A proline sits in an exposed, acidic loop of the target, a DUF4258 domain-containing protein from Alphaproteobacteria. That loop and the neighbouring strands form the site for an antibody Fv. Every structure and every effect on binding described here comes from computational prediction, not from measurement.

The target sequence: MKPIVFAPQAPFKIAQRRLWSTWVERCVRQPDWIENDPTDPTVERRFAVIPEHDARVLRVAVRETEREFFVISAFFDRGARKRHAAKHL

The starting antibody: VH: QVQLVESGGGVVQPGRSLRLSCASSGFNVSDASIHWVRQPPGKGLEWVAFIKLGRGNKYYSDSVKGRFTISRDNSKNTVYLQMNSLRAEDTALYYCARLAIDRYGPEGLDYWGQGTLVTVSS VL: EIVLTQSPSSLSASVQDRVTITCRASQVVEKYLAWFQQKPGKAPKLLIYAADNLHSGVPSRFRGSGSGTDFTLTISSLQPEDFATYYCQQLGSNTSTFGGGTKVDIK

Modelled complex:
Amino acid sequence: MKPIVFAPQAPFKIAQRRLWSTWVERCVRQPDWIENDPTDPTVERRFAVIPEHDARVLRVAVRETEREFFVISAFFDRGARKRHAAKHL
Amino acid sequence: QVQLVESGGGVVQPGRSLRLSCASSGFNVSDASIHWVRQPPGKGLEWVAFIKLGRGNKYYSDSVKGRFTISRDNSKNTVYLQMNSLRAEDTALYYCARLAIDRYGPEGLDYWGQGTLVTVSS
Amino acid sequence: EIVLTQSPSSLSASVQDRVTITCRASQVVEKYLAWFQQKPGKAPKLLIYAADNLHSGVPSRFRGSGSGTDFTLTISSLQPEDFATYYCQQLGSNTSTFGGGTKVDIK
């Protein structure tokens, strides 16, 4: 199982936004859906609905490499559900 | 030591199909993005397609989209390029190359094969 | 698809000359631009990645610079083994592209 590694600023921002590490890990390993990053072809935006937090959608920006999942950012994305639905109509 | 070896080139008529192979050694083929790059005789390099590490998302140049399919067989450590509806302008030396990626981004196409020649002529 | 325009398309130079080759992208590619050297009958050889990082084993006379849309490869003192064709490649999009190439010939 590839390890999850955080960019230097990410743990501080995750704590500041009061995100649980288990939510971030779930989103990385078991996303509900994935989008390509619009500006970096090596980065994915992974999304998971978090039922224990009002079913808000967590977005994690991650680069998968040979050795790791490198987490760049994580936050609740208020528009993600609407954008995802529009892509699938 | 990292090595890529292309095979499957040959002479075919327009409208026919060929499948190219990129046999890889010294790394697991699913751990890197594998690119196909072609070079028509006497001309420049043209990017064709790649398969992304991990999930294996696939991307194609506009010139081949809908006609070519890239695929990966992890058990054989090999990437394929299925080329359908071949045209004269597809005549080229076809290379496969490895794109290494670290946590800070892509590190370029660092290892290339020797190429396999595809000639499309009547 | 992002178009890369290399200039010049060819140049003649003498040993010890400073050579500059440019690559302009039709859209922003940030720093994900690579430079390659190719000699006749050989596969391309990576020189520079991420605009300005020297690939392992490449002589320090090769230098990459630029970001966004405008990129430069400089050879500070041309050597006999540097006569070749040079290509830029962008990796800032899922549909990669190469420049048209620059042939460097002996004067």

Numbering runs sequentially along each chain, without an antibody numbering scheme. The proline is the target's P41, flanked by D40 and T42, and a second stretch of the site runs from R63 to F70. Each round mutates the working design, the best so far, and is compared with it.

Heavy-chain Y104, in CDR-H3, only grazes the target's R63. Is Y104W worth pursuing? Not for binding, which is predicted to stay about the same. The larger ring reaches the target's F70, but light-chain N94 loses its contact with P41, perhaps cancelling the gain. The tyrosine stays.

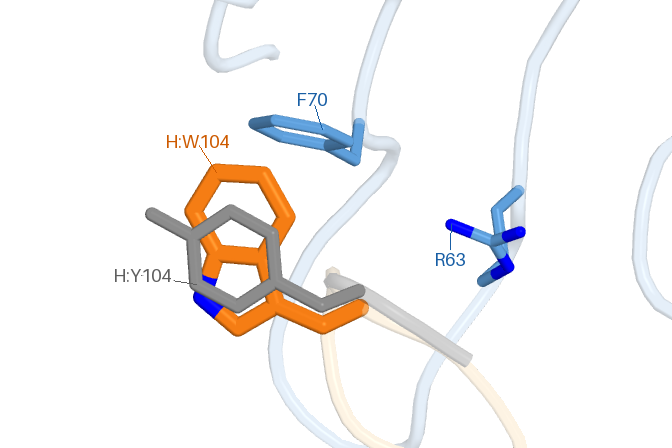
Heavy-chain Y104W beside the target's R63 and F70, with the old side chain gray, the new one orange and target residues blue. Only one of the repeated predictions is pictured each time, with dashes for its possible hydrogen bonds; the text follows the consensus of the predictions, so the two can differ.

Heavy-chain D31 lies against the target's like-charged E66, I101 rests on T42 and R63, and D102 skims R63 and T65. Would the antibody bind better or worse with D31T, I101S and D102A together? Worse, the prediction says. All three new side chains make only faint contact, and the light chain loses packing on the target's D40 and P41. Giving up isoleucine's bulk may outweigh any relief of charge repulsion, though the mutations cannot be judged separately.

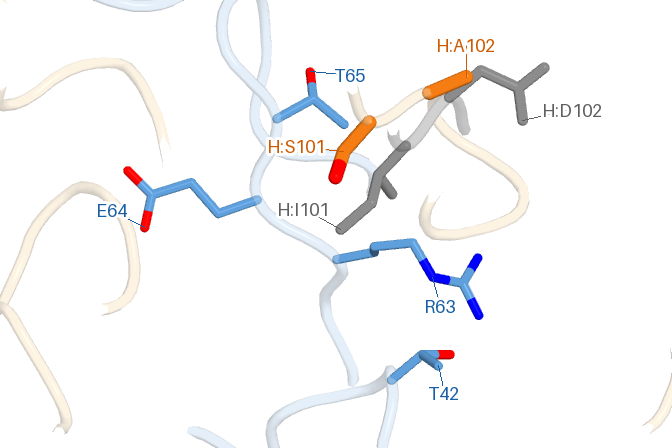
Heavy-chain I101S and D102A near the target's T42, R63, E64 and T65.

Heavy-chain R103 forms a salt bridge with the target's E68, lies against F70 and makes a backbone hydrogen bond to R63. How does R103L fare against the working design? Far worse in predicted binding, and the complex can no longer be placed reliably. Leucine could suit an aromatic neighbour, but it offers the glutamate neither charge nor a hydrogen bond.

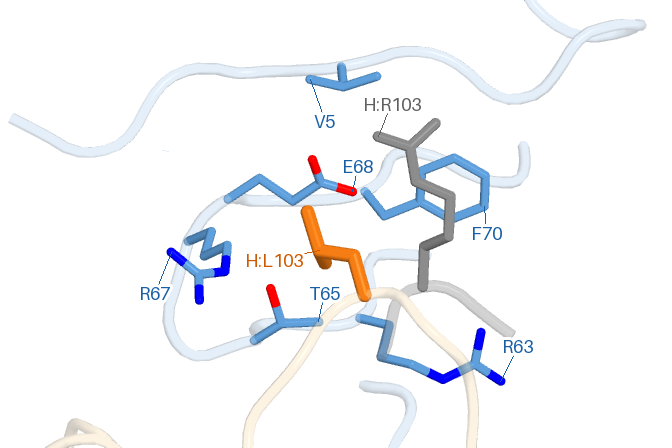
Heavy-chain R103L laid onto the earlier design's pose, near the target's R63, E68 and F70.

Heavy-chain R103S puts a small polar residue in place of that same arginine, between the target's E68 and F70. Keep or toss? Toss, since predicted binding worsens. Serine keeps the backbone bond to R63 and the contact with F70, and it hydrogen-bonds to E68. Together with the leucine result, this suggests that E68 needs a polar partner and prefers a positive one.

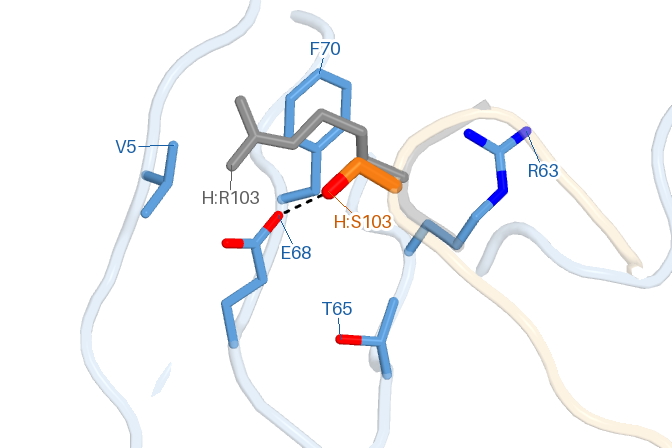
Heavy-chain R103S with the target's R63, E68 and F70.

Heavy-chain Y59, in CDR-H2, hydrogen-bonds to the target's N36. What is the expected effect of Y59W on binding? Essentially none. Tryptophan leans against N36 instead, and its broader surface may make up for the lost bond. The working design keeps tyrosine.

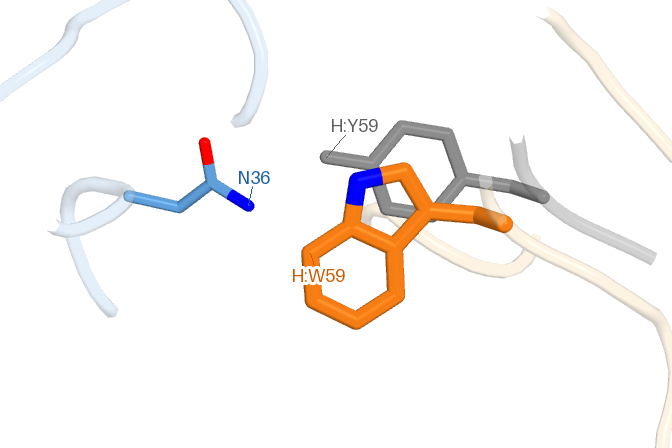
Heavy-chain Y59W beside the target's N36.

Heavy-chain D102 brushes the target's R63 and T65, heavy-chain Y104 brushes R63, and light-chain L91 just reaches P41. Is a variant with D102E, Y104F and L91F worth pursuing? No, it is predicted to bind far worse, and no dependable pose emerges. Such faint original contacts do not explain the loss, and no single mutation can be blamed.

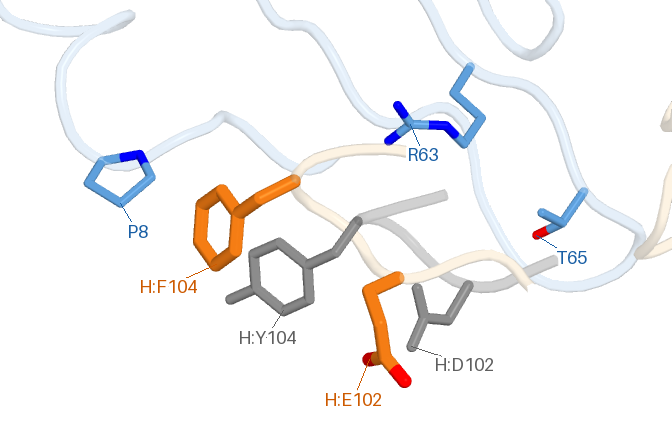
Heavy-chain Y104F and D102E near the target's P8, R63 and T65.

Heavy-chain P106, in CDR-H3, sits against the target's T42. Would binding be better or worse after P106E? Much worse, by prediction, with the antibody's position left uncertain. Proline probably helps shape its loop, whereas glutamate loosens the backbone and brings negative charge toward an already acidic surface.

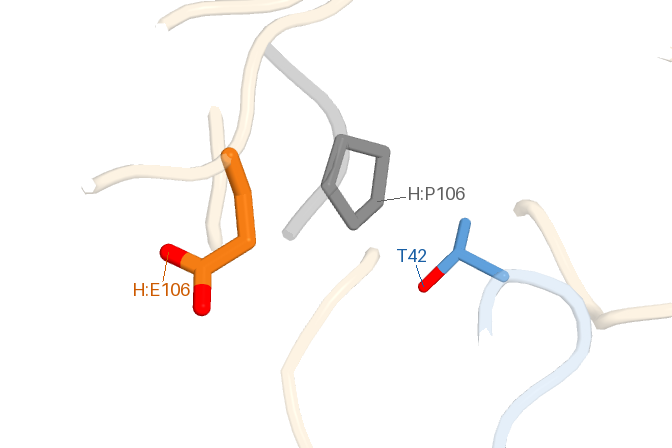
Heavy-chain P106E laid onto the earlier design's pose, beside the target's T42.

Heavy-chain L53, in CDR-H2, nestles against the target's E64 and T65. How does L53F compare with the working design? Its computed binding is far poorer, and the model finds no convincing arrangement. Both residues are hydrophobic, so shape is the likely problem: a rigid ring may not fit where branched leucine does.

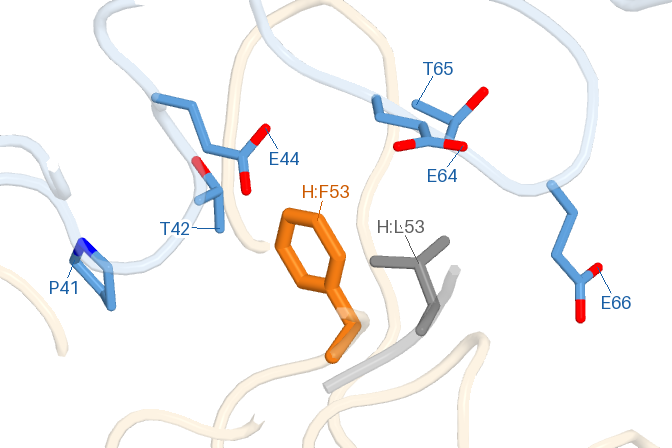
Heavy-chain L53F near the target's E64, T65 and E66.

Heavy-chain D102 makes only glancing contact with the target's R63 and T65. Keep or toss D102Y? Keep, because predicted binding improves, and this becomes the working design. Tyrosine touches the same residues just as lightly. Neighbouring heavy-chain Y104 now meets the target's F70, but it also does so in the weaker R103S variant, so the contacts leave the gain unexplained. Shedding an acid may help, or the ring may steady the loop.

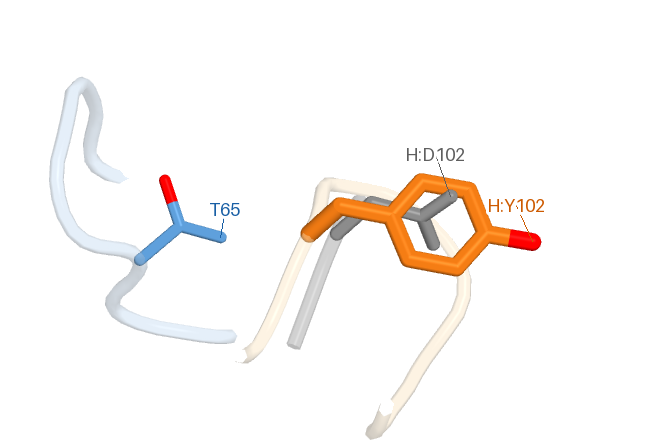
Heavy-chain D102Y beside the target's T65.

Heavy-chain A32, in CDR-H1, has no lasting contact with the target, while light-chain N94, in CDR-L3, rests on P41. What should A32Y and N94F together do to binding? They are expected to enhance it, and both carry forward. The tyrosine lies against the target's E66, and the phenylalanine covers N36 as well as P41. Heavy-chain K52 gains a salt bridge to E44 and light-chain Y32 a hydrogen bond to R63, although heavy-chain D31 loses a salt bridge to K2. The rings plausibly fill empty space, and aromatics stack well on proline, but neither mutation can claim the credit alone.

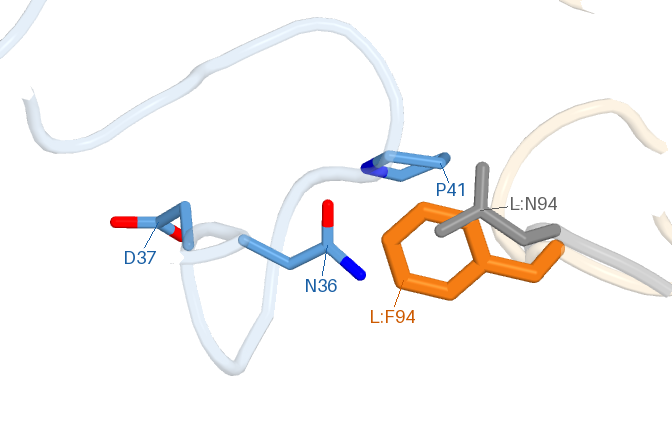
Light-chain N94F with the target's N36, D37 and P41.

Light-chain S93 just reaches the target's P41, and F94 covers N36 and P41. Is S93L with F94I worth pursuing? No, predicted binding is weaker. Leucine gains contact with the target's P38, D40 and P41, but isoleucine only skims N36, and light-chain Y32 loses its bond to R63. The added packing apparently does not replace what the flat ring supplies.

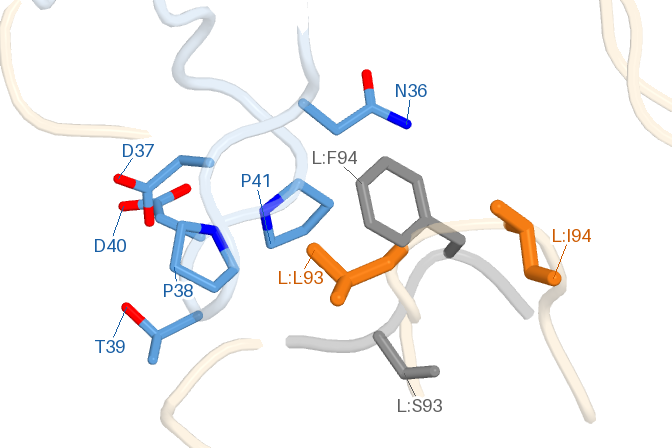
Light-chain F94I and S93L along the target's N36 to P41.

Heavy-chain K52 hydrogen-bonds to the backbone of the target's P41 and pairs with E44. Would the antibody bind better or worse with K52L? Far worse, according to the model, which cannot settle on a pose. Leucine can make neither interaction, so this position probably needs a long, positive hydrogen-bond donor.

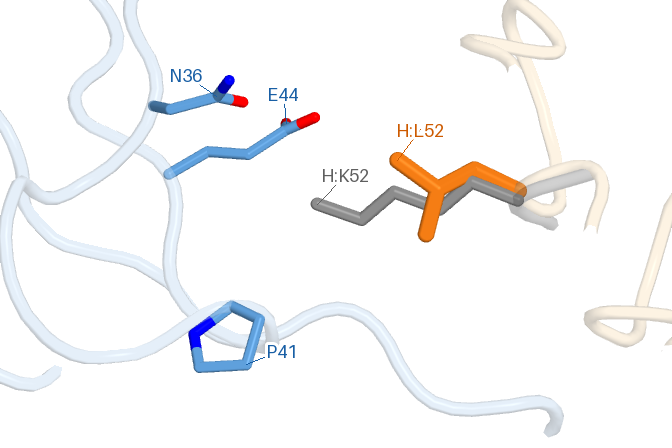
Heavy-chain K52L laid onto the earlier design's pose, near the target's N36, P41 and E44.

Heavy-chain Y59 bonds to the target's N36, I101 now rests on R63 and T65, and R103 engages R63, E68 and F70. How do Y59S, I101Y and R103D fare together? Predicted binding falls sharply, leaving no trustworthy pose. An aspartate facing E68 should be repelled, which fits the earlier results at heavy-chain 103, though the other mutations may contribute.

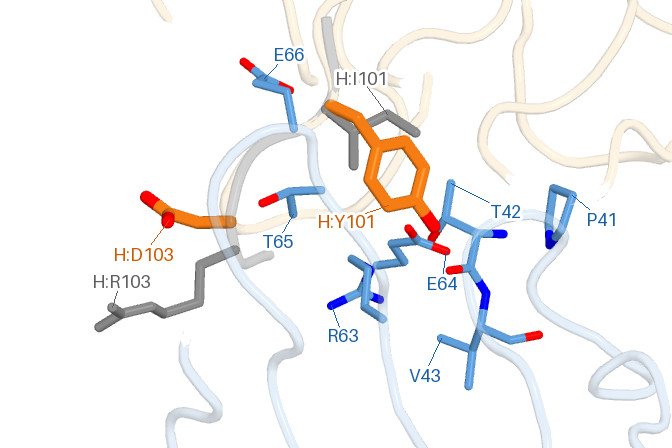
Heavy-chain R103D and I101Y laid onto the earlier design's pose, near the target's T42, R63 and T65.

Heavy-chain Y32 lies against the target's E66, light-chain Y32 hydrogen-bonds to D40 and R63, and light-chain T95 makes no regular contact. Keep or toss heavy-chain Y32A with light-chain Y32F and T95P? Toss, as computed binding is far worse. None of the new residues holds a steady contact, and light-chain F94 slips off the target's N36. Losing the light-chain hydroxyl is a plausible cause, but the missing heavy-chain ring or a proline-altered CDR-L3 could matter too.

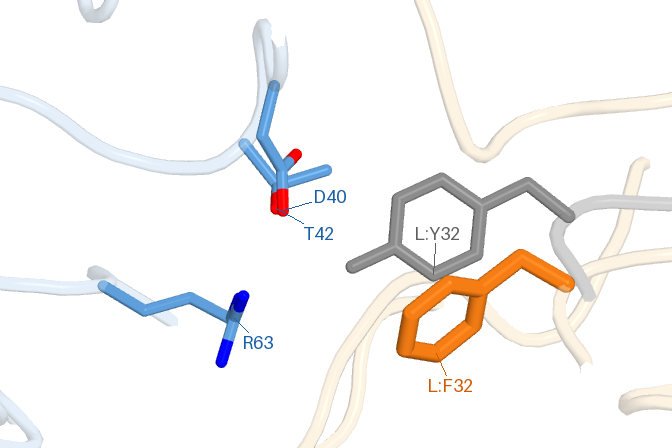
Light-chain Y32F near the target's D40, T42 and R63.

Heavy-chain L53 sits on the target's E64 and T65, and Y102 grazes R63 and T65. What is the expected effect of L53M with Y102Q? Diminished binding. Both replacements keep the same neighbours, and heavy-chain Y32 even gains a hydrogen bond to the target's E66, although D31 now sits close to that like charge. The contacts offer no clear explanation, but more flexible side chains may hold the loops less firmly.

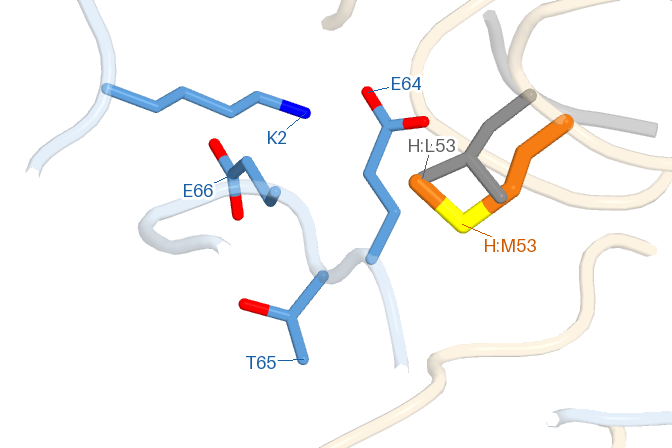
Heavy-chain L53M near the target's E64, T65 and E66.

Heavy-chain K52 engages the target's P41 backbone and E44, heavy-chain G54 hardly reaches E64, and light-chain E30 has no stable contact. Is the combination of K52R, G54R and E30K worth pursuing? Yes, it is predicted to bind better and becomes the working design. Heavy-chain R52 keeps the P41 bond and exchanges the E44 salt bridge for a hydrogen bond to N36. Heavy-chain R54 lies along E64, while R55 now reaches N36 and E44. Light-chain K30 pairs with D40 and bonds to the backbone of T39. Added positive charge likely suits this acidic surface, though each mutation's share is unknown.

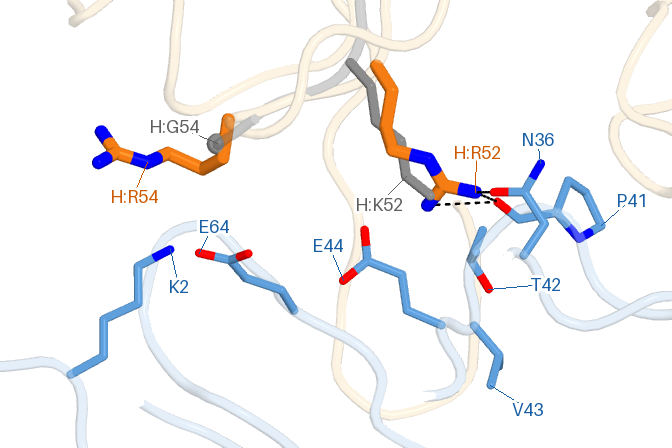
Heavy-chain K52R and G54R near the target's N36, P41, E44 and E64.

Heavy-chain G105, in CDR-H3, lightly touches the target's T42 and R63. Would binding be better or worse after G105L? Far worse, the model predicts. Leucine finds no steady contact, and heavy-chain R55 loses its bond to the target's N36. Glycine may allow a turn that a bulky residue distorts.

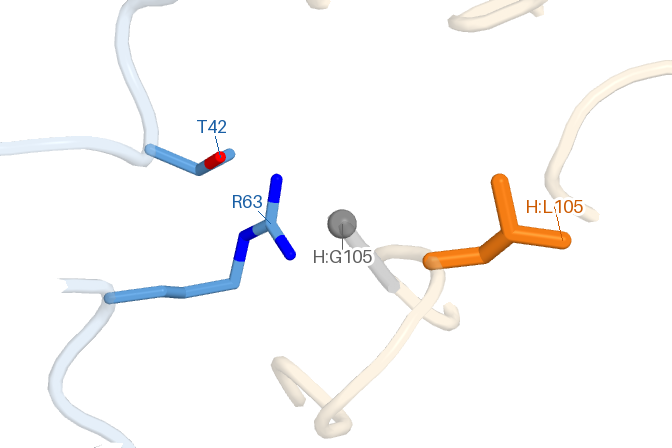
Heavy-chain G105L near the target's T42 and R63.

The best design overall carries heavy-chain A32Y, K52R, G54R and D102Y with light-chain E30K and N94F. It is predicted to bind far better than the starting antibody, and its interface is modelled with confidence.

Its sequence: VH: QVQLVESGGGVVQPGRSLRLSCASSGFNVSDYSIHWVRQPPGKGLEWVAFIRLRRGNKYYSDSVKGRFTISRDNSKNTVYLQMNSLRAEDTALYYCARLAIYRYGPEGLDYWGQGTLVTVSS VL: EIVLTQSPSSLSASVQDRVTITCRASQVVKKYLAWFQQKPGKAPKLLIYAADNLHSGVPSRFRGSGSGTDFTLTISSLQPEDFATYYCQQLGSFTSTFGGGTKVDIK

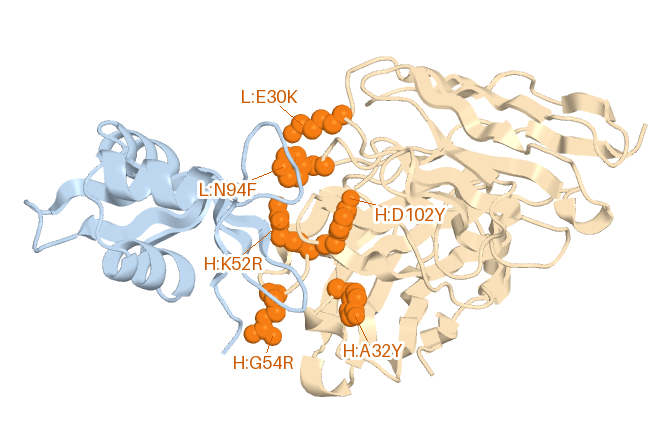
The final complex, with the target pale blue, the antibody pale orange and the side chains that differ from the start as orange spheres.

What does this target want from a binder? The predictions favor positive, hydrogen-bonding side chains facing its acids and exposed backbone. The clearest cases are arginine at heavy-chain 103, against the target's E68 and F70, and lysine or arginine at heavy-chain 52, by the P41 backbone. Heavy-chain R54 near E64, heavy-chain R55 at E44 and light-chain K30 at D40 fit the same pattern, though none is tested alone.

The predictions also favor aromatic rings around those charges. Tyrosine at heavy-chain 102 helps on its own, and either tyrosine or tryptophan serves at heavy-chain 59 and 104. On the evidence of combined mutations, light-chain F94 suits the target's N36 and P41, heavy-chain Y32 suits E66, and light-chain Y32 is best left with its hydroxyl for D40 and R63.

Heavy-chain L53, G105 and P106 are best retained, as, less certainly, is I101. The changes to avoid, as modelled, are leucine in place of the key positive residues, new acids in CDR-H3, and extra bulk at heavy-chain 53 or 105.